# Reading a nanobody interface with YbaB

The target is the mycobacterial nucleoid-associated protein YbaB, or possibly one domain of it: MSSVHPEVQKAMDFADQVSERLMASLDEMRTYTAERLSEDREIAVKVDMNGELVDLWLKPGVLDRKSAAAIAKEISRLVAAANEDAAAAVARLYQETTADEPAADVDEAS

The starting binder is a nanobody: QVQLVETGGGLVQAGGSLRLSCAASGNVFRRNNLGWYRQAPGKQRELVAAINTLGLTNYADSVQGRFTISRDNAKNAVYLQMNSLTPEDTAVYFCNALRLLFTSIHDAEEYWGQGTQVTVSS

Residues are numbered sequentially along each chain, with no antibody numbering scheme. Every structure and binding effect here is inferred by computation, and none has been observed in an experiment.

The site spans the target's strand residues E35 to L37, A44 to K46 and D55 to L58, with E39, R41, K59 and P60 in loops and L63 and D85 in helices. Each variant is compared with its parent, the best design up to that point.

## N96A

What happens when N96, in the binder's CDR3, becomes alanine? Computed binding goes down sharply. The asparagine hydrogen-bonds to the target's R41, which a methyl group cannot do, and the variant has no reliable modelled pose. This polar contact appears to matter.

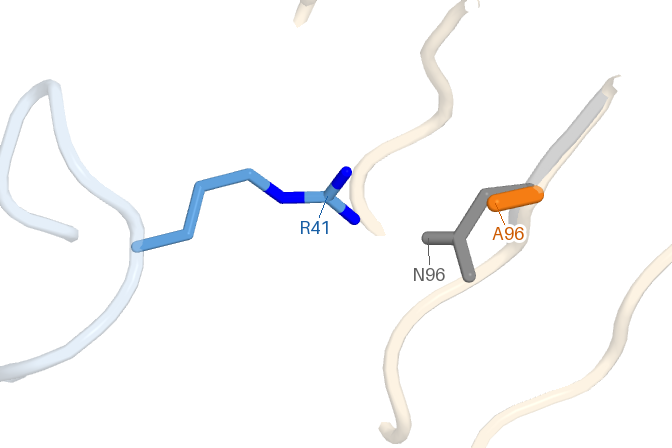
N96A overlaid on the parent's pose near target R41, with the old side chain gray, the new one orange and target residues blue. In every panel, a dashed line is a polar contact in that particular model; the text goes by what most predictions agree on, which may be fewer bonds.

## A50E and F102Y

How does A50E in CDR2 fare alongside F102Y in CDR3? The pair is predicted to be strongly deleterious. In the parent, A50 grazes the target's R41, while F102 lies across the target's E35, A44 to K46 and D55 to W57. The variant cannot be placed with confidence. A hydroxyl may fit poorly in that patch, but the larger, charged glutamate could also be responsible.

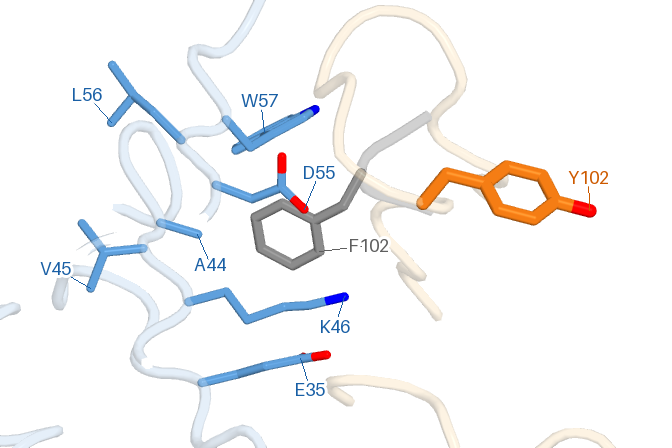
F102Y overlaid on the parent's pose, with target E35, A44 to K46 and D55 to W57.

## L54F and F102L

Suppose leucine and phenylalanine trade places, through L54F and F102L? This is expected to reduce affinity greatly, and no dependable pose emerges. Binder L54 only brushes the target's D85, whereas F102 is widely engaged. A branched leucine may cover less of the strands than a flat ring.

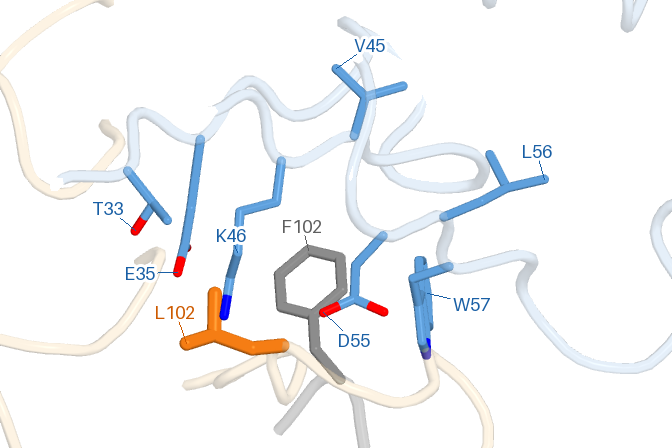
F102L overlaid on the parent's pose, with target E35, K46, D55 and W57 among its neighbours.

## N33V and L98W

What about N33V in CDR1 with L98W in CDR3? By the model, the variant is far less likely to bind. Binder N33 touches the target's L37 and makes a backbone hydrogen bond with R41, which binder L98 also leans against. Tryptophan might crowd that arginine, but with the pose uncertain, neither mutation can be singled out.

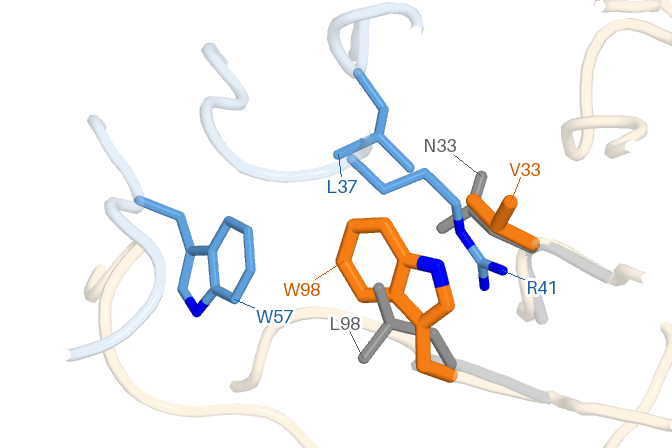
L98W and N33V overlaid on the parent's pose beside target L37, R41 and W57.

## L34W and L100Y

What do two aromatic rings, L34W and L100Y, bring? They are predicted to destabilize the complex severely. Binder L34 hardly reaches the target's R41, and L100 rests on the target's W57. Both replacements demand more room, which may be why no trustworthy pose is found.

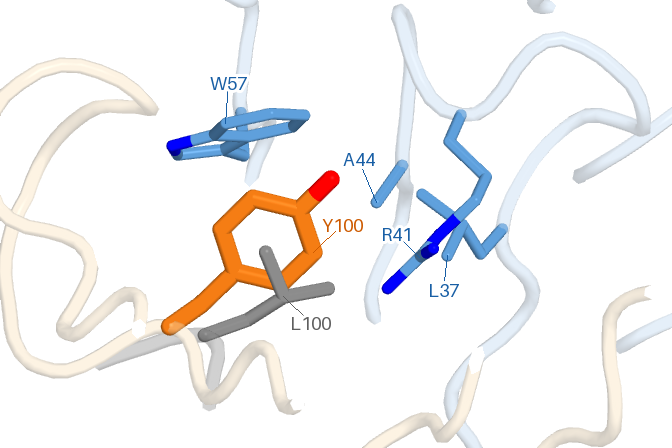
L100Y overlaid on the parent's pose near target L37, R41, A44 and W57.

## S104M and I105N

How does CDR3 respond to S104M with I105N? Computed binding goes down, and the pose becomes uncertain. S104 has no lasting target contact, but I105 pairs its backbone with the target's L58 and nestles against that leucine. Asparagine could keep the backbone bond in principle, yet it is a poor partner for a hydrophobic side chain.

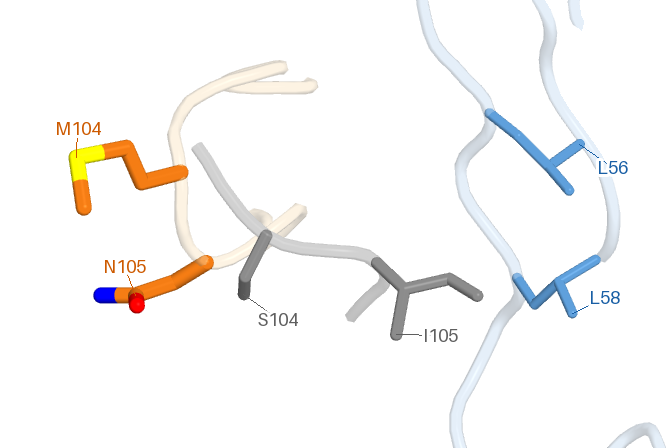
I105N and S104M overlaid on the parent's pose beside target L56 and L58.

## L56Y and A108P

What follows from the binder mutations L56Y and A108P? A large loss of affinity is expected, with no convincing pose. Binder L56 skims the target's R36, and A108 sits against the target's W57. Proline restricts the backbone and could bend this end of CDR3, though the tyrosine's effect cannot be separated out.

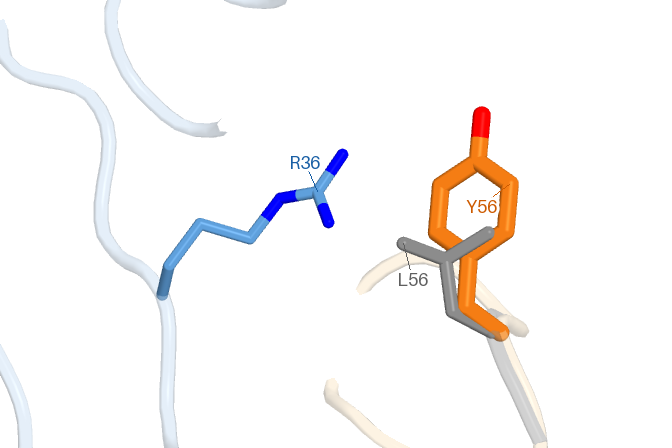
Binder L56Y overlaid on the parent's pose near target R36.

## N33H and H106F

What if a histidine arrives through N33H while another leaves through H106F? The pair is predicted to be beneficial, and this variant becomes the parent.

H33 keeps the contacts with the target's L37 and R41 and adds a hydrogen bond to its E35. F106 gives up a hydrogen bond to the target's L58 backbone, but retains the backbone bond with W57 and sets a nonpolar ring against L58 and P60. Elsewhere, binder L100 reaches target E35, D107 gains a backbone bond with target W57, and F102 loses target A44. Either mutation, or both, could supply the gain.

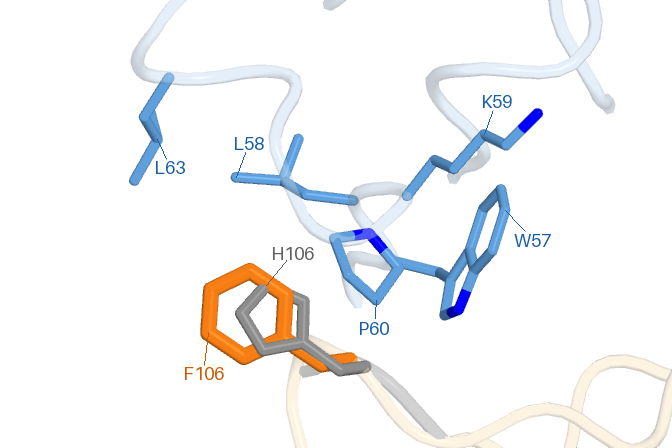
H106F beside target W57, L58, K59, P60 and L63.

## N58S and F102L

How does the parent take N58S with F102L? Computed binding falls steeply, leaving no credible pose. Binder N58 touches the target's E39 and hydrogen-bonds to its backbone, a reach serine may lack. The ring at 102 is also gone again, so there are two plausible causes.

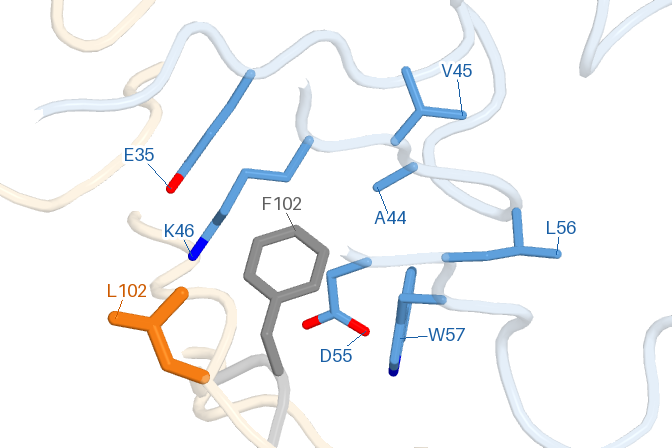
F102L with target E35, A44 to K46 and D55 to W57.

## L100Y

What does L100Y do by itself? It is predicted to be highly deleterious. The parent's leucine fits against the target's E35 and W57, and with tyrosine the model settles on no clear pose. The position seems unable to house so long a ring, which could also account for the earlier result with L34W.

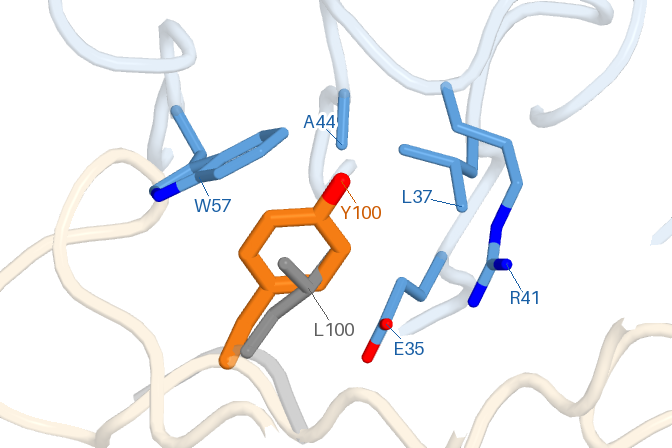
L100Y overlaid on the parent's pose among target E35, L37, R41, A44 and W57.

## N96H and L98F

And if CDR3 takes N96H and L98F? The variant is much less likely to bind, by the model, and its placement is unresolved. Both original residues meet the target's R41, N96 by a hydrogen bond and L98 by packing. Histidine can hydrogen-bond too, but two rings may disturb the geometry around the arginine.

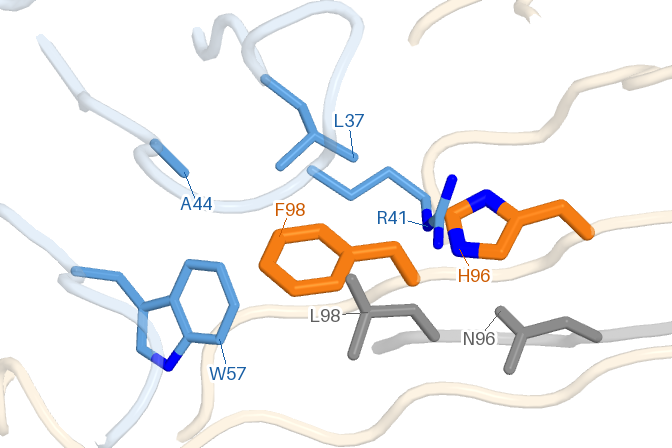
L98F and N96H near target L37, R41, A44 and W57.

## V28T and L56I

What comes of V28T and L56I in the binder? They are predicted to be neutral, so the parent stays. Position 28 has no persistent target contact with either residue, and isoleucine skims the target's R36 just as leucine does. Binder H33 gains some packing against target E35, to no evident effect.

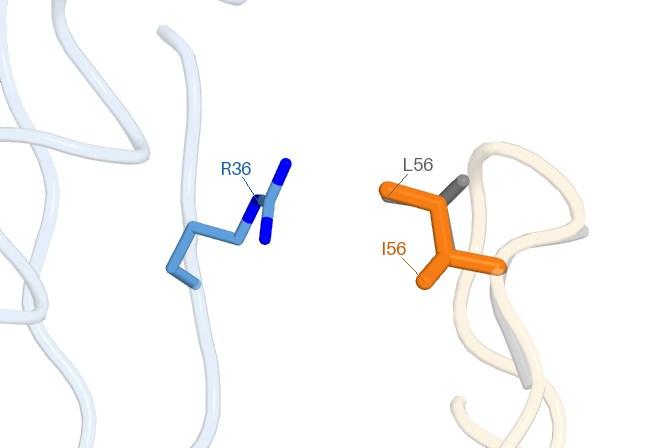
Binder L56I beside target R36.

## L100P and I105G

What happens with L100P and I105G together? They are predicted to destabilize the complex greatly. P100 keeps the target's W57 and trades E35 for A44. G105 retains the backbone bond with target L58 but loses the isoleucine's packing against target L56 and L58, and glycine may loosen the loop. Binder F102 regains target A44, while binder N58 loses its packing with target E39. The two mutations' shares cannot be separated here.

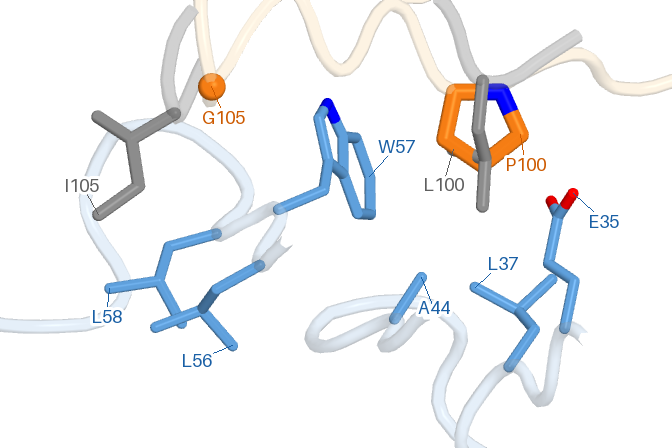
L100P and I105G with target E35, L37, A44 and L56 to L58.

## N52Q

What does one extra methylene do, in the CDR2 mutation N52Q? It is expected to enhance affinity, and it is carried forward. Asparagine only grazes the target's R36, whereas glutamine hydrogen-bonds to the target's L37 backbone and lies against that residue. Binder H33 and L56 also settle against target E35 and R36, respectively. The longer side chain probably brings the same amide within reach of a partner.

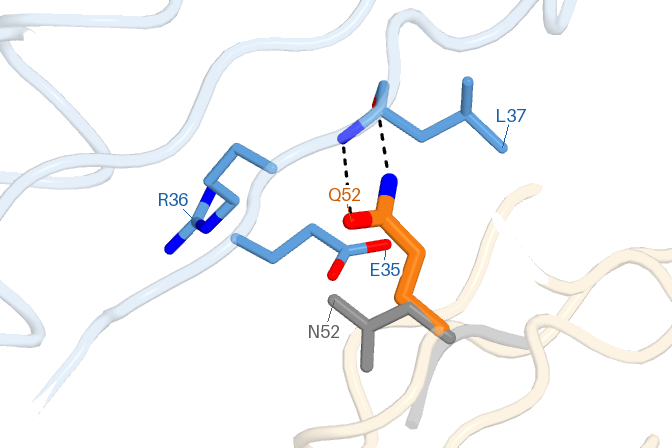
N52Q beside target E35, R36 and L37.

## H33Y and F106L

Where do H33Y and F106L lead? Computed binding drops a long way, and no pose is well supported. Tyrosine may be too long to reproduce H33's hydrogen bond with the target's E35, and leucine may cover the target's L58 and P60 less well than F106 does.

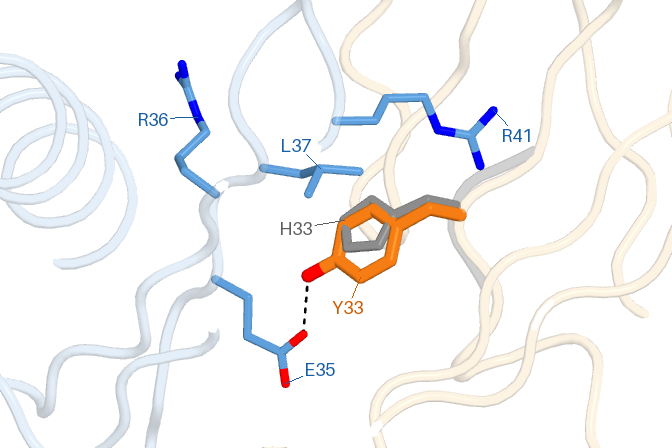
H33Y near target E35, R36, L37 and R41.

## F102L and F106H

What if F102L accompanies F106H, which restores the starting histidine? The combination is predicted to be very deleterious. L102 is left brushing the target's K46, and H106 scarcely meets the target's W57. Binder I105 loses both its backbone bond and its packing with target L58, and binder L98 shifts from target R41 to L37 and W57. Much of CDR3 seems to lose its hold.

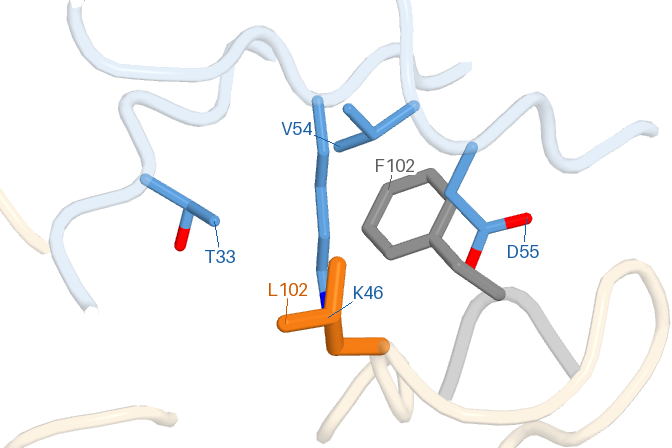
F102L, with the parent overlaid on the new pose, near target T33, K46, V54 and D55.

## I105V and D107K

How do I105V and the charge reversal D107K fare? Affinity is expected to decline. Both positions keep their backbone bonds, 105 with the target's L58 and 107 with its W57. The shorter valine still touches L58 but no longer reaches target L56. That may be the cost, although the lysine's charge could contribute.

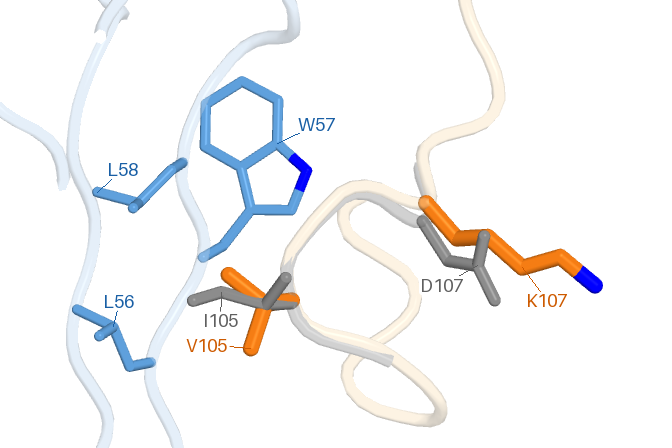
I105V and D107K beside target L56, W57 and L58.

## L54N and L100P

What does L100P do in the company of L54N? The pair is predicted to stabilize the complex, and it passes into the parent. Binder L54 had been resting against the target's acidic D85, and the polar N54 only skims that area. P100 again exchanges target E35 for A44 while keeping W57. Binder L98 adds target L37 and W57, and F102 recovers target A44.

Proline may steady CDR3, though the gain belongs to the pair. Its tolerance here suggests that I105G drove the earlier loss, with the caveat that the parents differ.

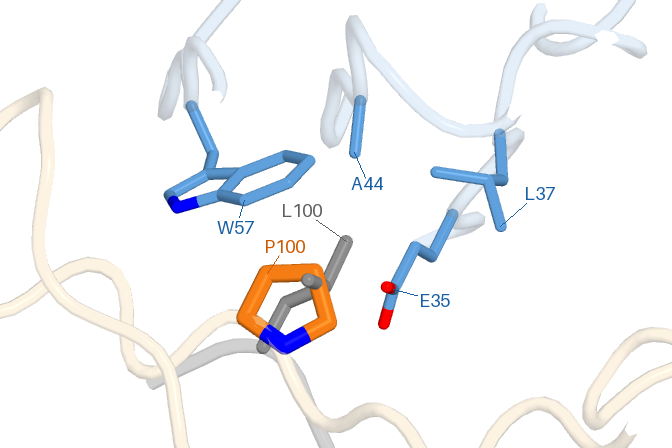
L100P among target E35, L37, A44 and W57.

## N54R and F106Y

What is the effect of N54R with F106Y? Computed binding is essentially unchanged, and the parent is kept. R54 forms a salt bridge with the target's D85. Y106 preserves the contacts with target W57, L58 and P60 but loses L63, which the parent's F106 reaches. The effects may cancel, or both may be small.

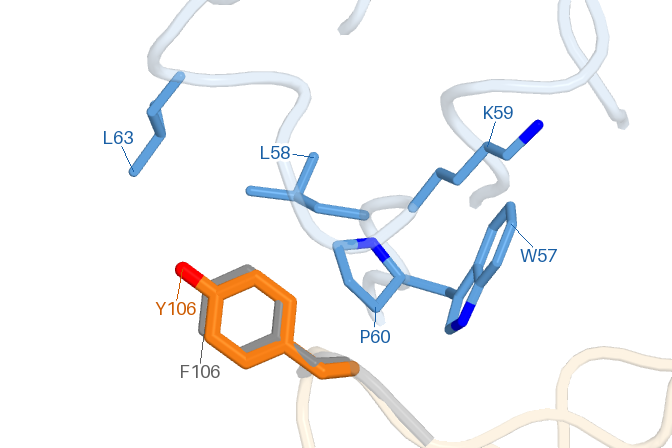
F106Y beside target W57, L58, K59, P60 and L63.

## What the predictions favor

The best design carries N33H, N52Q, L54N, L100P and H106F: QVQLVETGGGLVQAGGSLRLSCAASGNVFRRNHLGWYRQAPGKQRELVAAIQTNGLTNYADSVQGRFTISRDNAKNAVYLQMNSLTPEDTAVYFCNALRPLFTSIFDAEEYWGQGTQVTVSS

Its modelled interface is confident, and it is predicted to bind far better than the starting nanobody.

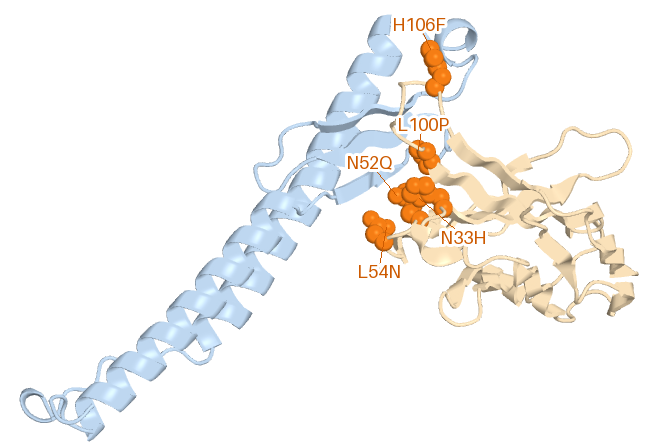
The final complex, with the target pale blue, the binder pale orange and side chains that differ from the start as orange spheres.

The predictions favor a CDR3 that wraps the target's W57 and pairs with the backbone at L58. That means phenylalanine at binder 102 across the strands, isoleucine at 105 against target L56 and L58, and a ring at 106, with phenylalanine reaching target L58, P60 and L63. Position 100 suits proline or leucine.

Around that core, they favor polar groups of the proper length: the binder's N96 for target R41, H33 for target E35, and Q52 and N58 for the backbone at target L37 and E39. Leucine at binder 98 fits among target L37, R41 and W57.

The clearest things to avoid are alanine at binder 96 and tyrosine at 100. Replacing F102, shrinking I105 or putting a ring at 98 also accompanies lower predicted binding each time, though always with a second mutation. An added contact, even a salt bridge to the target's D85, does not by itself guarantee a predicted gain.